Shaping a minibinder against MraZ

The starting design is an 80-residue minibinder that lays its first and third helices against MraZ, a transcriptional regulator from Alphaproteobacteria.

Target sequence, possibly a single domain: MDQVIFSGHALNGIDGKNRLSIPAEFRETIVRRSNDRQVFIGPATGLDCLVAYDSTHRAEIRARLAAKGHDDDTADGALQSIFRFGGVLPFSFDDAGRIVLSAGMKDLADITTHVWFIAGGDWFQMWNPYRFLEIPGVEPRLLRILRREMAAKGLPEIEPPRDAGEGVAS

Starting binder: MTKEDEKLSLKIAKILLQRVENFQMASNNAGGVDEEEVKEMLAMAAQVKNPKIRGALQFVIKLSKETLSDAAKFRRELAQ

Predicted structure:
Amino acid sequence: MDQVIFSGHALNGIDGKNRLSIPAEFRETIVRRSNDRQVFIGPATGLDCLVAYDSTHRAEIRARLAAKGHDDDTADGALQSIFRFGGVLPFSFDDAGRIVLSAGMKDLADITTHVWFIAGGDWFQMWNPYRFLEIPGVEPRLLRILRREMAAKGLPEIEPPRDAGEGVAS
Amino acid sequence: MTKEDEKLSLKIAKILLQRVENFQMASNNAGGVDEEEVKEMLAMAAQVKNPKIRGALQFVIKLSKETLSDAAKFRRELAQ
């Protein structure tokens, strides 16, 4: 059975209204897999990014979790369940392919002005590009592509301070 | 984690999941966010004794409210 999968990457900016374009190839994949314009986005387990997927994959994940059950004896297991069930939320994209990325979702992955999209087959990830550059062991050619796309968008090589001035009244 | 903390967490999780399901049905986006349900979840979260669990619950409740509110507003703009 040939299942359409997510493939490729893109670097897209967030505008002044918190609108973010989902890559066209990813949108085509969502429509082909699920026949809707919905993407579910939430924190990735064990990573400093967001994970995103279509409605069909969400249903598969829910079925898998229902069959497996979770160990509710530990605080860490409970925290993972809270974020997995409460932190994965629906977004709809418009005809131009844009979603409104909530401030809370941006905070979860330390996203500020741009999102690096990278596909993982049945899902894709959304990264602060500076956090992606810090991941140990990423294919060097992929990092060169990201740096080139960042330069084309006018992004500095070093992330500007963003926690400067918090808690300081000047 | 106490059995009462576990019970409260499960109740909140069920409500959060139901809110997503209701929003996905599209017909409910015109009504927006159910403010009474959010207040109920926050009141339950406040009773949780484990501070890490309480904080995580409060965060995801607010995240759900904010995200679904933004999504509903966006759908109304598209309907214009």
């Amino acid at each position: 059975m040939d299942q359409v999968i997510f493939s490729g990457h893109a670097l897209n900016g967030i505008d002044g209204k918190n609108r973010l374009s989902i890559p066209a190839e990813f949108r085509e994949t969502i429509v082909r897999r699920s026949n809707d314009r919905q993407v579910f986005i939430g924190p990735a387990t064990g990573l400093d990014c967001l994970v995103a997927y279509d409605s069909t994959h969400r249903a598969e994940i829910r079925a898998r979790l229902a069959a497996k059950g979770h160990d509710d004896d530990t605080a860490d297991g409970a925290l993972q369940s809270i974020f997995r069930f409460g932190g994965v939320l629906p977004f709809s994209f418009d005809d131009a392919g844009r979603i409104v990325l909530s401030a809370g979702m941006k905070d979860l992955a330390d996203i500020t002005t741009h999102v690096w999209f990278i596909a993982g087959g049945d899902w894709f990830q959304m990264w602060n590009p500076y956090r992606f550059l810090e991941i140990p062991g990423v294919e060097p050619r992929l990092l060169r592509i990201l740096r080139r796309e960042m330069a084309a968008k006018g992004l500095p090589e070093i992330e500007p301070p963003r926690d400067a001035g918090e808690g300081v009244a000047s | 984690m106490t059995k009462e903390d576990e019970k409260l967490s499960l109740k909140i999780a069920k409500i959060l999941l139901q809110r997503v399901e209701n929003f996905q049905m599209a017909s409910n986006n015109a009504g927006g966010v159910d403010e009474e349900e959010v207040k109920e979840m926050l009141a339950m979260a406040a009773q949780v004794k484990n501070p890490k669990i309480r904080g995580a619950l409060q965060f995801v409740i607010k995240l759900s409210k904010e995200t679904l509110s933004d999504a509903a507003k966006f759908r109304r703009e598209l309907a214009q």

The binder's third helix sets Ile53, Ala56, Leu57, Val60 and Leu63 along a hydrophobic stretch of the target that includes Leu79, Ile82, Phe83 and Leu89. Its first helix rests on the target's Phe85 and Pro90. Nothing here is measured in the lab; all structures and binding effects are computational predictions. Each variant is built on, and compared with, the best design so far, called the baseline.

What happens with arginine in place of the binder's Glu21 and threonine in place of Ala56? Predicted binding is reduced. Glu21 had formed salt bridges with the target's Arg58 and Arg62, and Ala56 had touched its Phe83. The variant cannot be placed reliably, so its contacts offer no explanation.

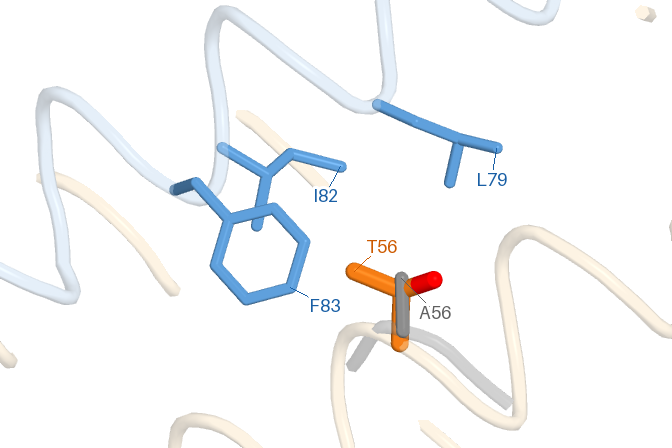
Threonine in place of Ala56 near the target's Leu79, Ile82 and Phe83, with the old side chain gray, the new one orange and target residues blue. Throughout, dashed lines are the polar contacts of just the one model drawn; the description keeps to bonds found in a majority of the models.

How about asparagine in place of Glu21, leucine in place of Ser64 and serine in place of Thr67? Predicted binding is essentially unchanged. The salt bridges at 21 go, and Leu64 meets the target's Leu89 as serine did. Ser67 keeps the hydrogen bond to the target's Ser102 but, lacking a methyl group, leaves Leu89 and Phe91. A new salt bridge from binder Lys14 to target Asp73 may offset these losses. The baseline stays.

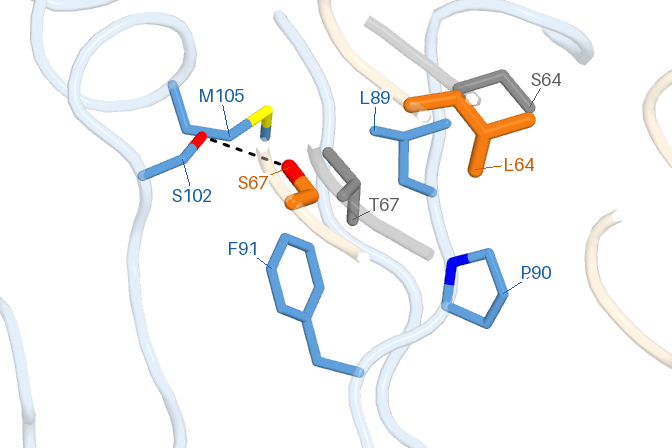
Serine in place of Thr67 and leucine in place of Ser64, with the target's Leu89, Phe91 and Ser102.

What does histidine in place of Asn28 do, together with glutamine in place of Ala71? Predicted affinity increases sharply, and this becomes the baseline. Ala71 only grazed the target's Pro90, whereas the longer glutamine lies against Phe91 and hydrogen-bonds to the backbone of Ser92. Neither residue at 28 holds a steady contact, so Gln71 is the likelier contributor, though the swaps are not tested apart.

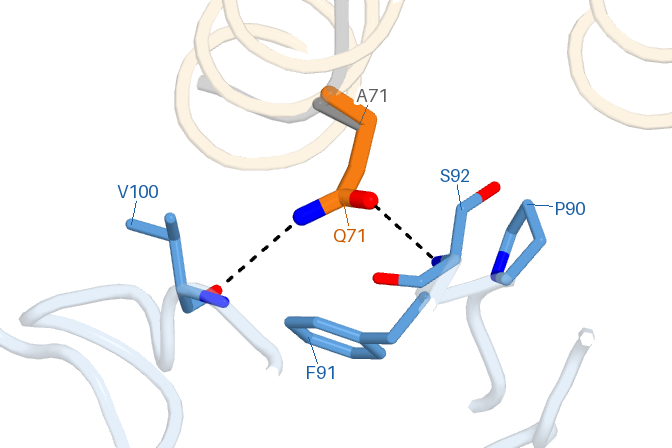
Glutamine in place of Ala71, with the target's Pro90, Phe91 and Ser92.

And arginine in place of Glu21, this time with glutamate in place of Pro51? The variant is predicted to bind much better, and both swaps carry forward. Arg21 trades the salt bridges for contact with the target's Phe85, despite lying near the like charges of Arg58 and Arg62. Position 51 has no steady contact before or after.

The pose also shifts. Binder Leu10 gains the target's Thr74 and Leu17 gains Ser81 and Ile82, while Val20 and Phe23 leave Pro90 and Gln24 loses its hydrogen bond to Gln38. The new seating may matter more than any single contact.

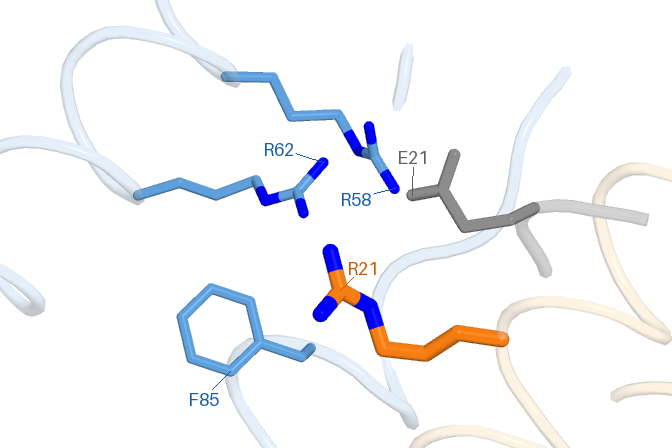
Arginine in place of Glu21 near the target's Arg58, Arg62 and Phe85, with the old binder laid onto the new pose.

Is there room for leucine in place of Ala56 and tryptophan in place of Glu66? Predicted affinity decreases. Leu56 adds the target's Leu79 to Ile82 and Phe83, but Trp66, lying against Ala103 and Gly104, loses glutamate's hydrogen bond to the Gly104 backbone. Binder Phe74 also exchanges the target's Arg19, Arg98 and Ile99 for Lys17. The added bulk apparently does not repay these losses.

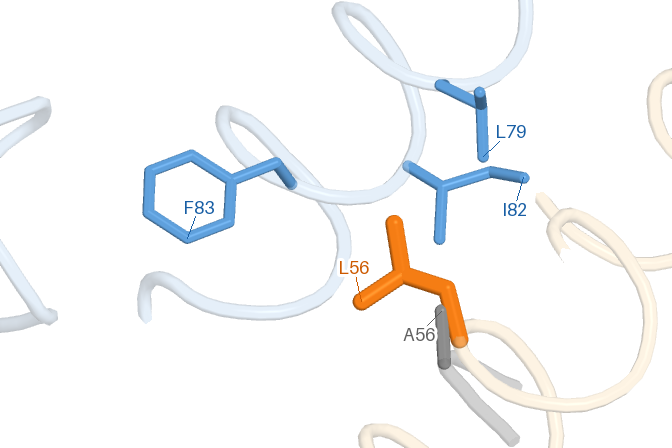
Leucine in place of Ala56, with the target's Leu79, Ile82 and Phe83.

What about phenylalanine in place of Leu10 and methionine in place of Arg21? Predicted binding stays about level, so neither is kept. Phe10 retains the target's Asp73 and Thr74 and adds Ala75. Met21 holds on to Phe85 while shedding the positive charge, which suggests that this charge is not essential.

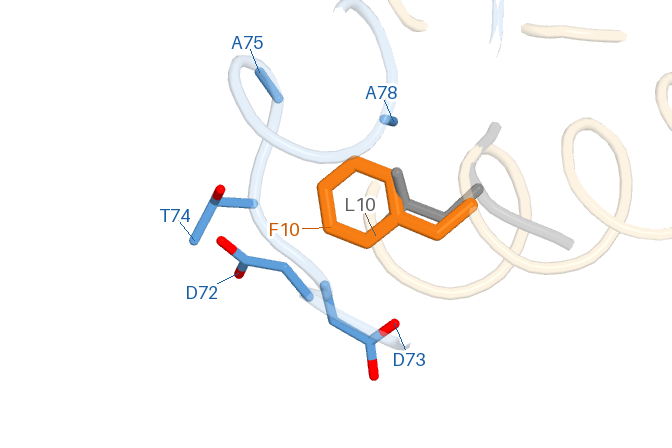
Phenylalanine in place of Leu10, with the target's Asp73, Thr74 and Ala75.

How does the binder fare with methionine in place of Leu10 and arginine in place of Ile53? It is predicted to bind far worse. Met10 leaves the target's Asp73 and Thr74 and only brushes His70 and Ala78. Arg53 keeps Leu79 but loses Ala75, and its charge may suit that nonpolar patch poorly. The pose shifts too, restoring early contacts with the target's Pro90 while giving up those of the binder's Leu17 and Arg21 with Ser81, Ile82 and Phe85.

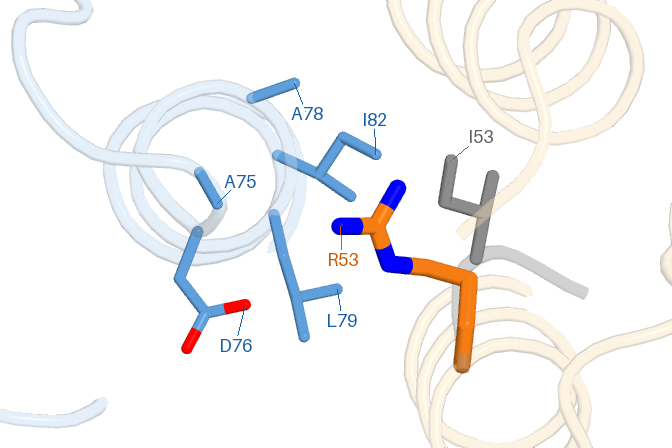
Arginine in place of Ile53, with the target's Ala75, Asp76 and Leu79.

What follows from leucine in place of Ile53 and isoleucine in place of Gln71? Predicted binding is greatly reduced, and no dependable pose emerges. In the baseline, Ile53 touches the target's Ala75 and Leu79, while Gln71 lies against Phe91 and now hydrogen-bonds to the Pro90 backbone. An isoleucine side chain cannot make that bond, though the change of shape at 53 could also matter.

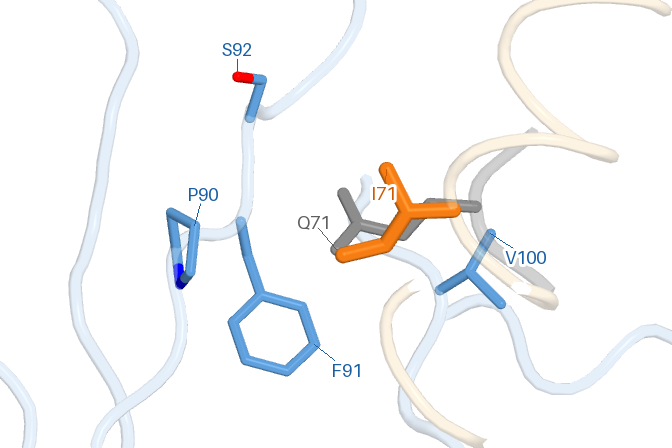
Isoleucine in place of Gln71, with the target's Pro90, Phe91 and Ser92.

Does tyrosine in place of His28, with arginine in place of Lys52, make a difference? Predicted affinity is about the same, and the baseline stands. In the current pose His28 touches the target's Pro90, Phe91 and Ser92, hydrogen-bonding to the last. Tyrosine loses the bond but reaches Gln38. Arg52 keeps Leu79 and adds a salt bridge to Asp76, while binder Thr67 loses the target's Met105. Gains and losses seem to cancel.

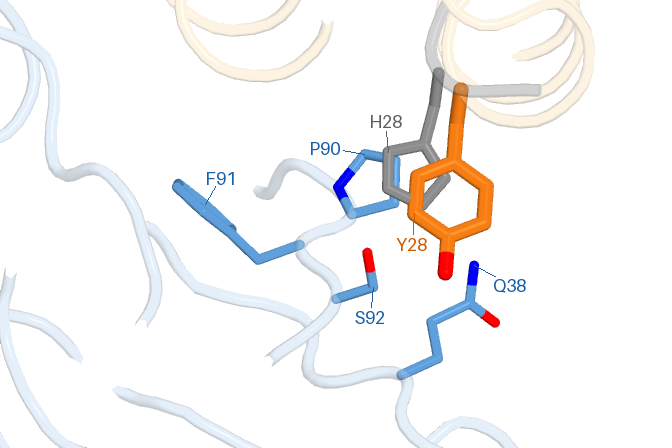
Tyrosine in place of His28, with the target's Gln38, Pro90, Phe91 and Ser92.

What comes of tyrosine in place of Ala13, phenylalanine in place of Glu66 and methionine in place of Gln71? Predicted affinity decreases steeply. Without a trustworthy pose, only the old contacts offer clues. Ala13 just skimmed the target's Ile82, where a ring might crowd, and the other swaps remove the polar groups that bonded to its backbone at Gly104 and Pro90.

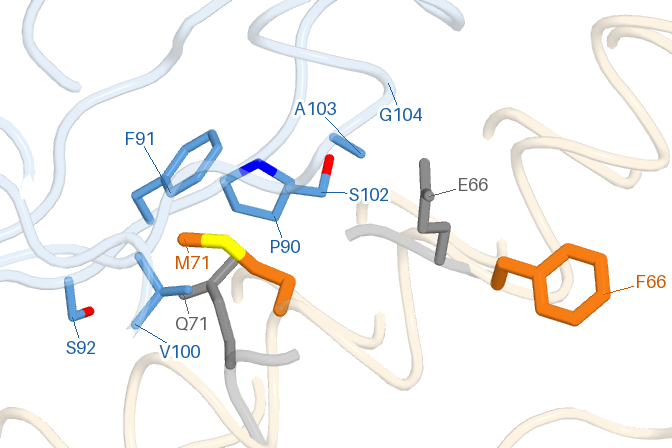
Phenylalanine in place of Glu66 and methionine in place of Gln71, laid onto the earlier pose near the target's Pro90, Phe91, Ser102 and Gly104.

How about isoleucine in place of Leu57 and arginine in place of Val60? This pair is predicted to bind worse. Ile57 still meets the target's Ile82. Val60 sat against Ile82 and Gly86, whereas arginine leaves Ile82 and stretches over Phe83, Gly86 and Gly87. A charged group is plausibly a poor match for this largely nonpolar surface.

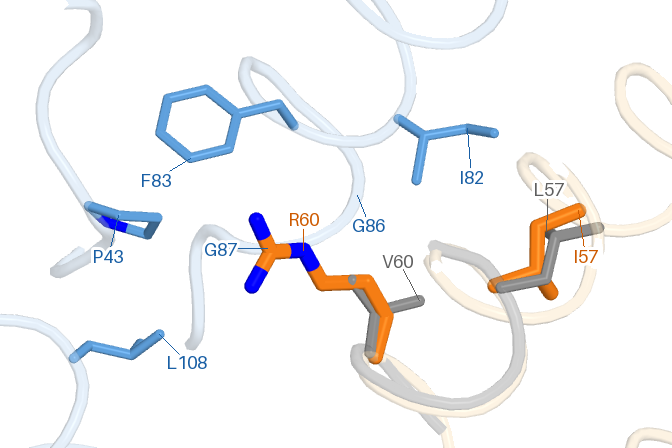
Arginine in place of Val60 and isoleucine in place of Leu57, with the target's Ile82, Phe83, Gly86 and Gly87.

What if the binder has tyrosine in place of Arg21 and valine in place of Leu63? Predicted binding is reduced. Tyr21 lies against the target's Arg62 instead of Phe85, and the shorter Val63 keeps Gly104 and Met105 but no longer reaches Leu89. Each swap gives up a hydrophobic contact, and either could be responsible.

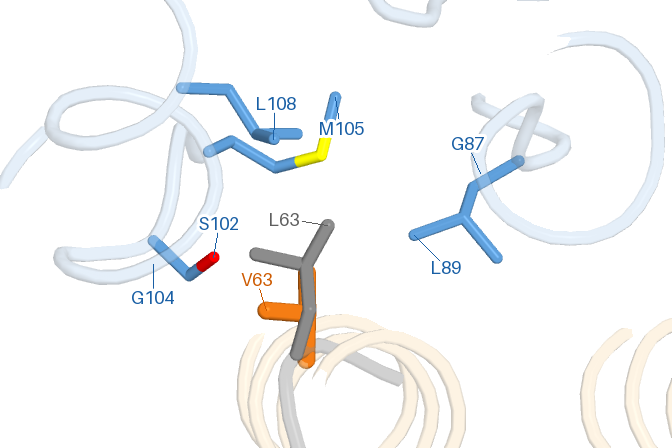
Valine in place of Leu63, with the target's Leu89, Gly104 and Met105.

What about tryptophan in place of Arg21, with tyrosine in place of both His28 and Lys52? Predicted affinity decreases. Trp21 also leaves the target's Phe85 for Arg62. Tyr28 hydrogen-bonds to Gln38 rather than Ser92, Tyr52 keeps Leu79, and binder Thr67 loses the target's Met105. Since Tyr28 appeared earlier without a net cost, the rings at 21 and 52 are the likelier causes.

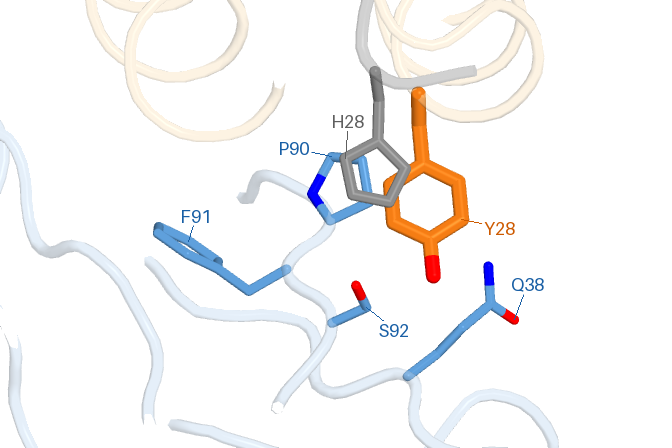
Tyrosine in place of His28, beside the target's Gln38, Pro90 and Ser92.

What is the effect of glycine in place of Glu6 and alanine in place of Leu10? The variant is predicted to bind worse. Position 6 loses a faint contact with the target's Ala75, and Ala10 keeps Thr74 but falls short of Asp73. Glycine may also loosen the binder's helix.

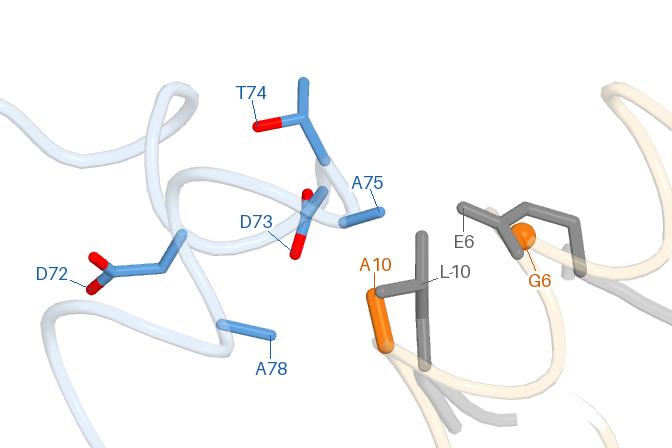
Alanine in place of Leu10 and glycine in place of Glu6, with the target's Asp73, Thr74 and Ala75.

And lysine in place of Leu10, valine in place of Lys52 and threonine in place of Val60? Predicted binding is reduced, even though Lys10 hydrogen-bonds to the backbone of the target's Asp73 and keeps Thr74. Val52 still touches Leu79, but the more polar Thr60 retains only Gly86, losing Ile82. Binder Ile53 also leaves the target's Ala75. The lost nonpolar contacts may outweigh the new bond.

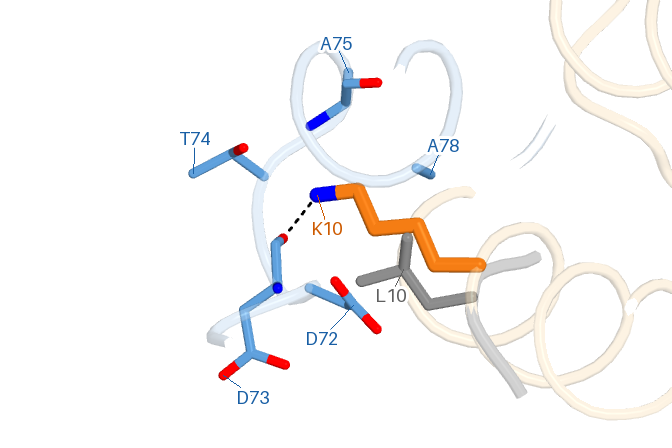
Lysine in place of Leu10, with the target's Asp73 and Thr74.

What happens with isoleucine in place of Arg21, glutamine in place of Met25 and valine in place of His28? Predicted binding is improved, making this the new baseline. Ile21 keeps the target's Phe85 without putting a positive charge near Arg58 and Arg62. Gln25 meets Pro90 more lightly than methionine did, Val28 keeps Pro90 but gives up Phe91 and Ser92, and binder Gln24 gains Pro90. Relief of repulsion may help, but Met21 offered that too without a net gain, so shape or the accompanying swaps probably matter.

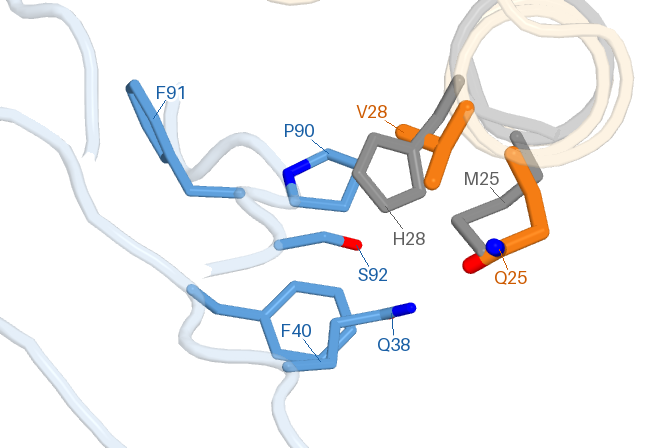
Valine in place of His28 and glutamine in place of Met25, with the target's Gln38, Phe40, Pro90 and Ser92.

How do phenylalanine in place of Lys52 and methionine in place of Glu66 fare? Predicted affinity decreases. Phe52 touches the target's Leu79 as lysine did, but Met66 loses Ser102 and the hydrogen bond to the Gly104 backbone, which fits the earlier results at 66. Binder Thr67 also loses the target's Met105.

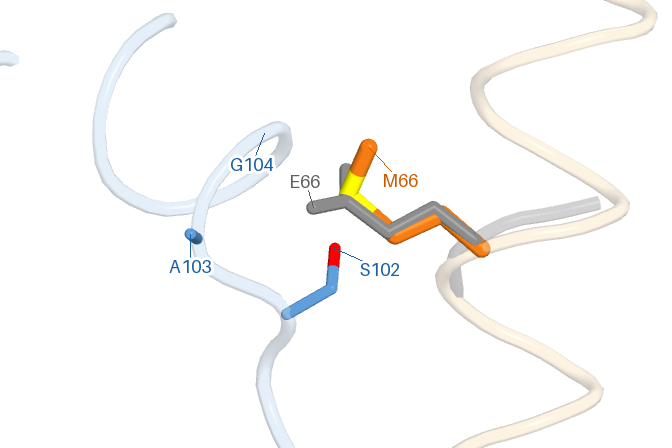
Methionine in place of Glu66, with the target's Ser102, Ala103 and Gly104.

The best design overall therefore differs from the start by Ile21, Gln25, Val28, Glu51 and Gln71. It is predicted to bind far better than the starting design, with a confidently modelled interface.

Final binder: MTKEDEKLSLKIAKILLQRVINFQQASVNAGGVDEEEVKEMLAMAAQVKNEKIRGALQFVIKLSKETLSDQAKFRRELAQ

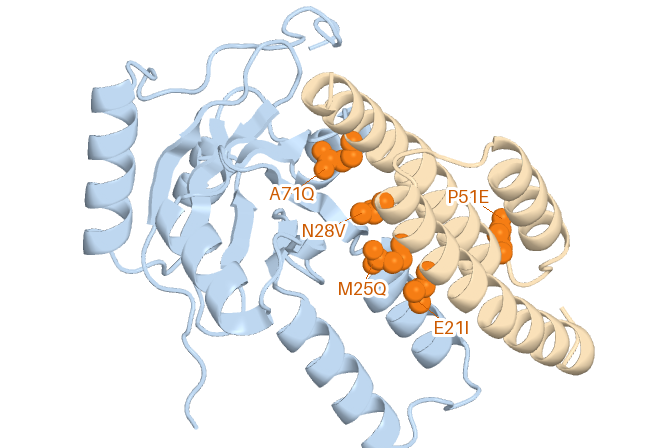
The whole final complex, with the target pale blue, the binder pale orange and the side chains that differ from the start as orange spheres.

For this target, the predictions favor a hydrophobic strip on the binder's third helix. Ile53, Ala56, Leu57, Phe59, Val60 and Leu63 cover the target's Leu79, Ile82, Phe83, Leu89, Met105 and Leu108, while binder Phe74 rests on the target's Ile99 and Val100. On the first helix, they favor a sizeable nonpolar residue at 10 against Thr74, Leu17 against Ile82, and a side chain at 21 that reaches Phe85, such as isoleucine.

Polar partners complete the interface: binder Lys14 pairs with target Asp73, Glu66 with the Gly104 backbone and Thr67 with Ser102, while Gln71 sits by Pro90 and Phe91. Position 28 accepts varied side chains, and 52 does best with lysine or arginine. The predictions argue against large rings at 21, polar or charged residues at 53 and 60, shortening 10 or 63, and nonpolar replacements for Glu66 or Gln71. Because every variant combines swaps, these preferences remain inferences.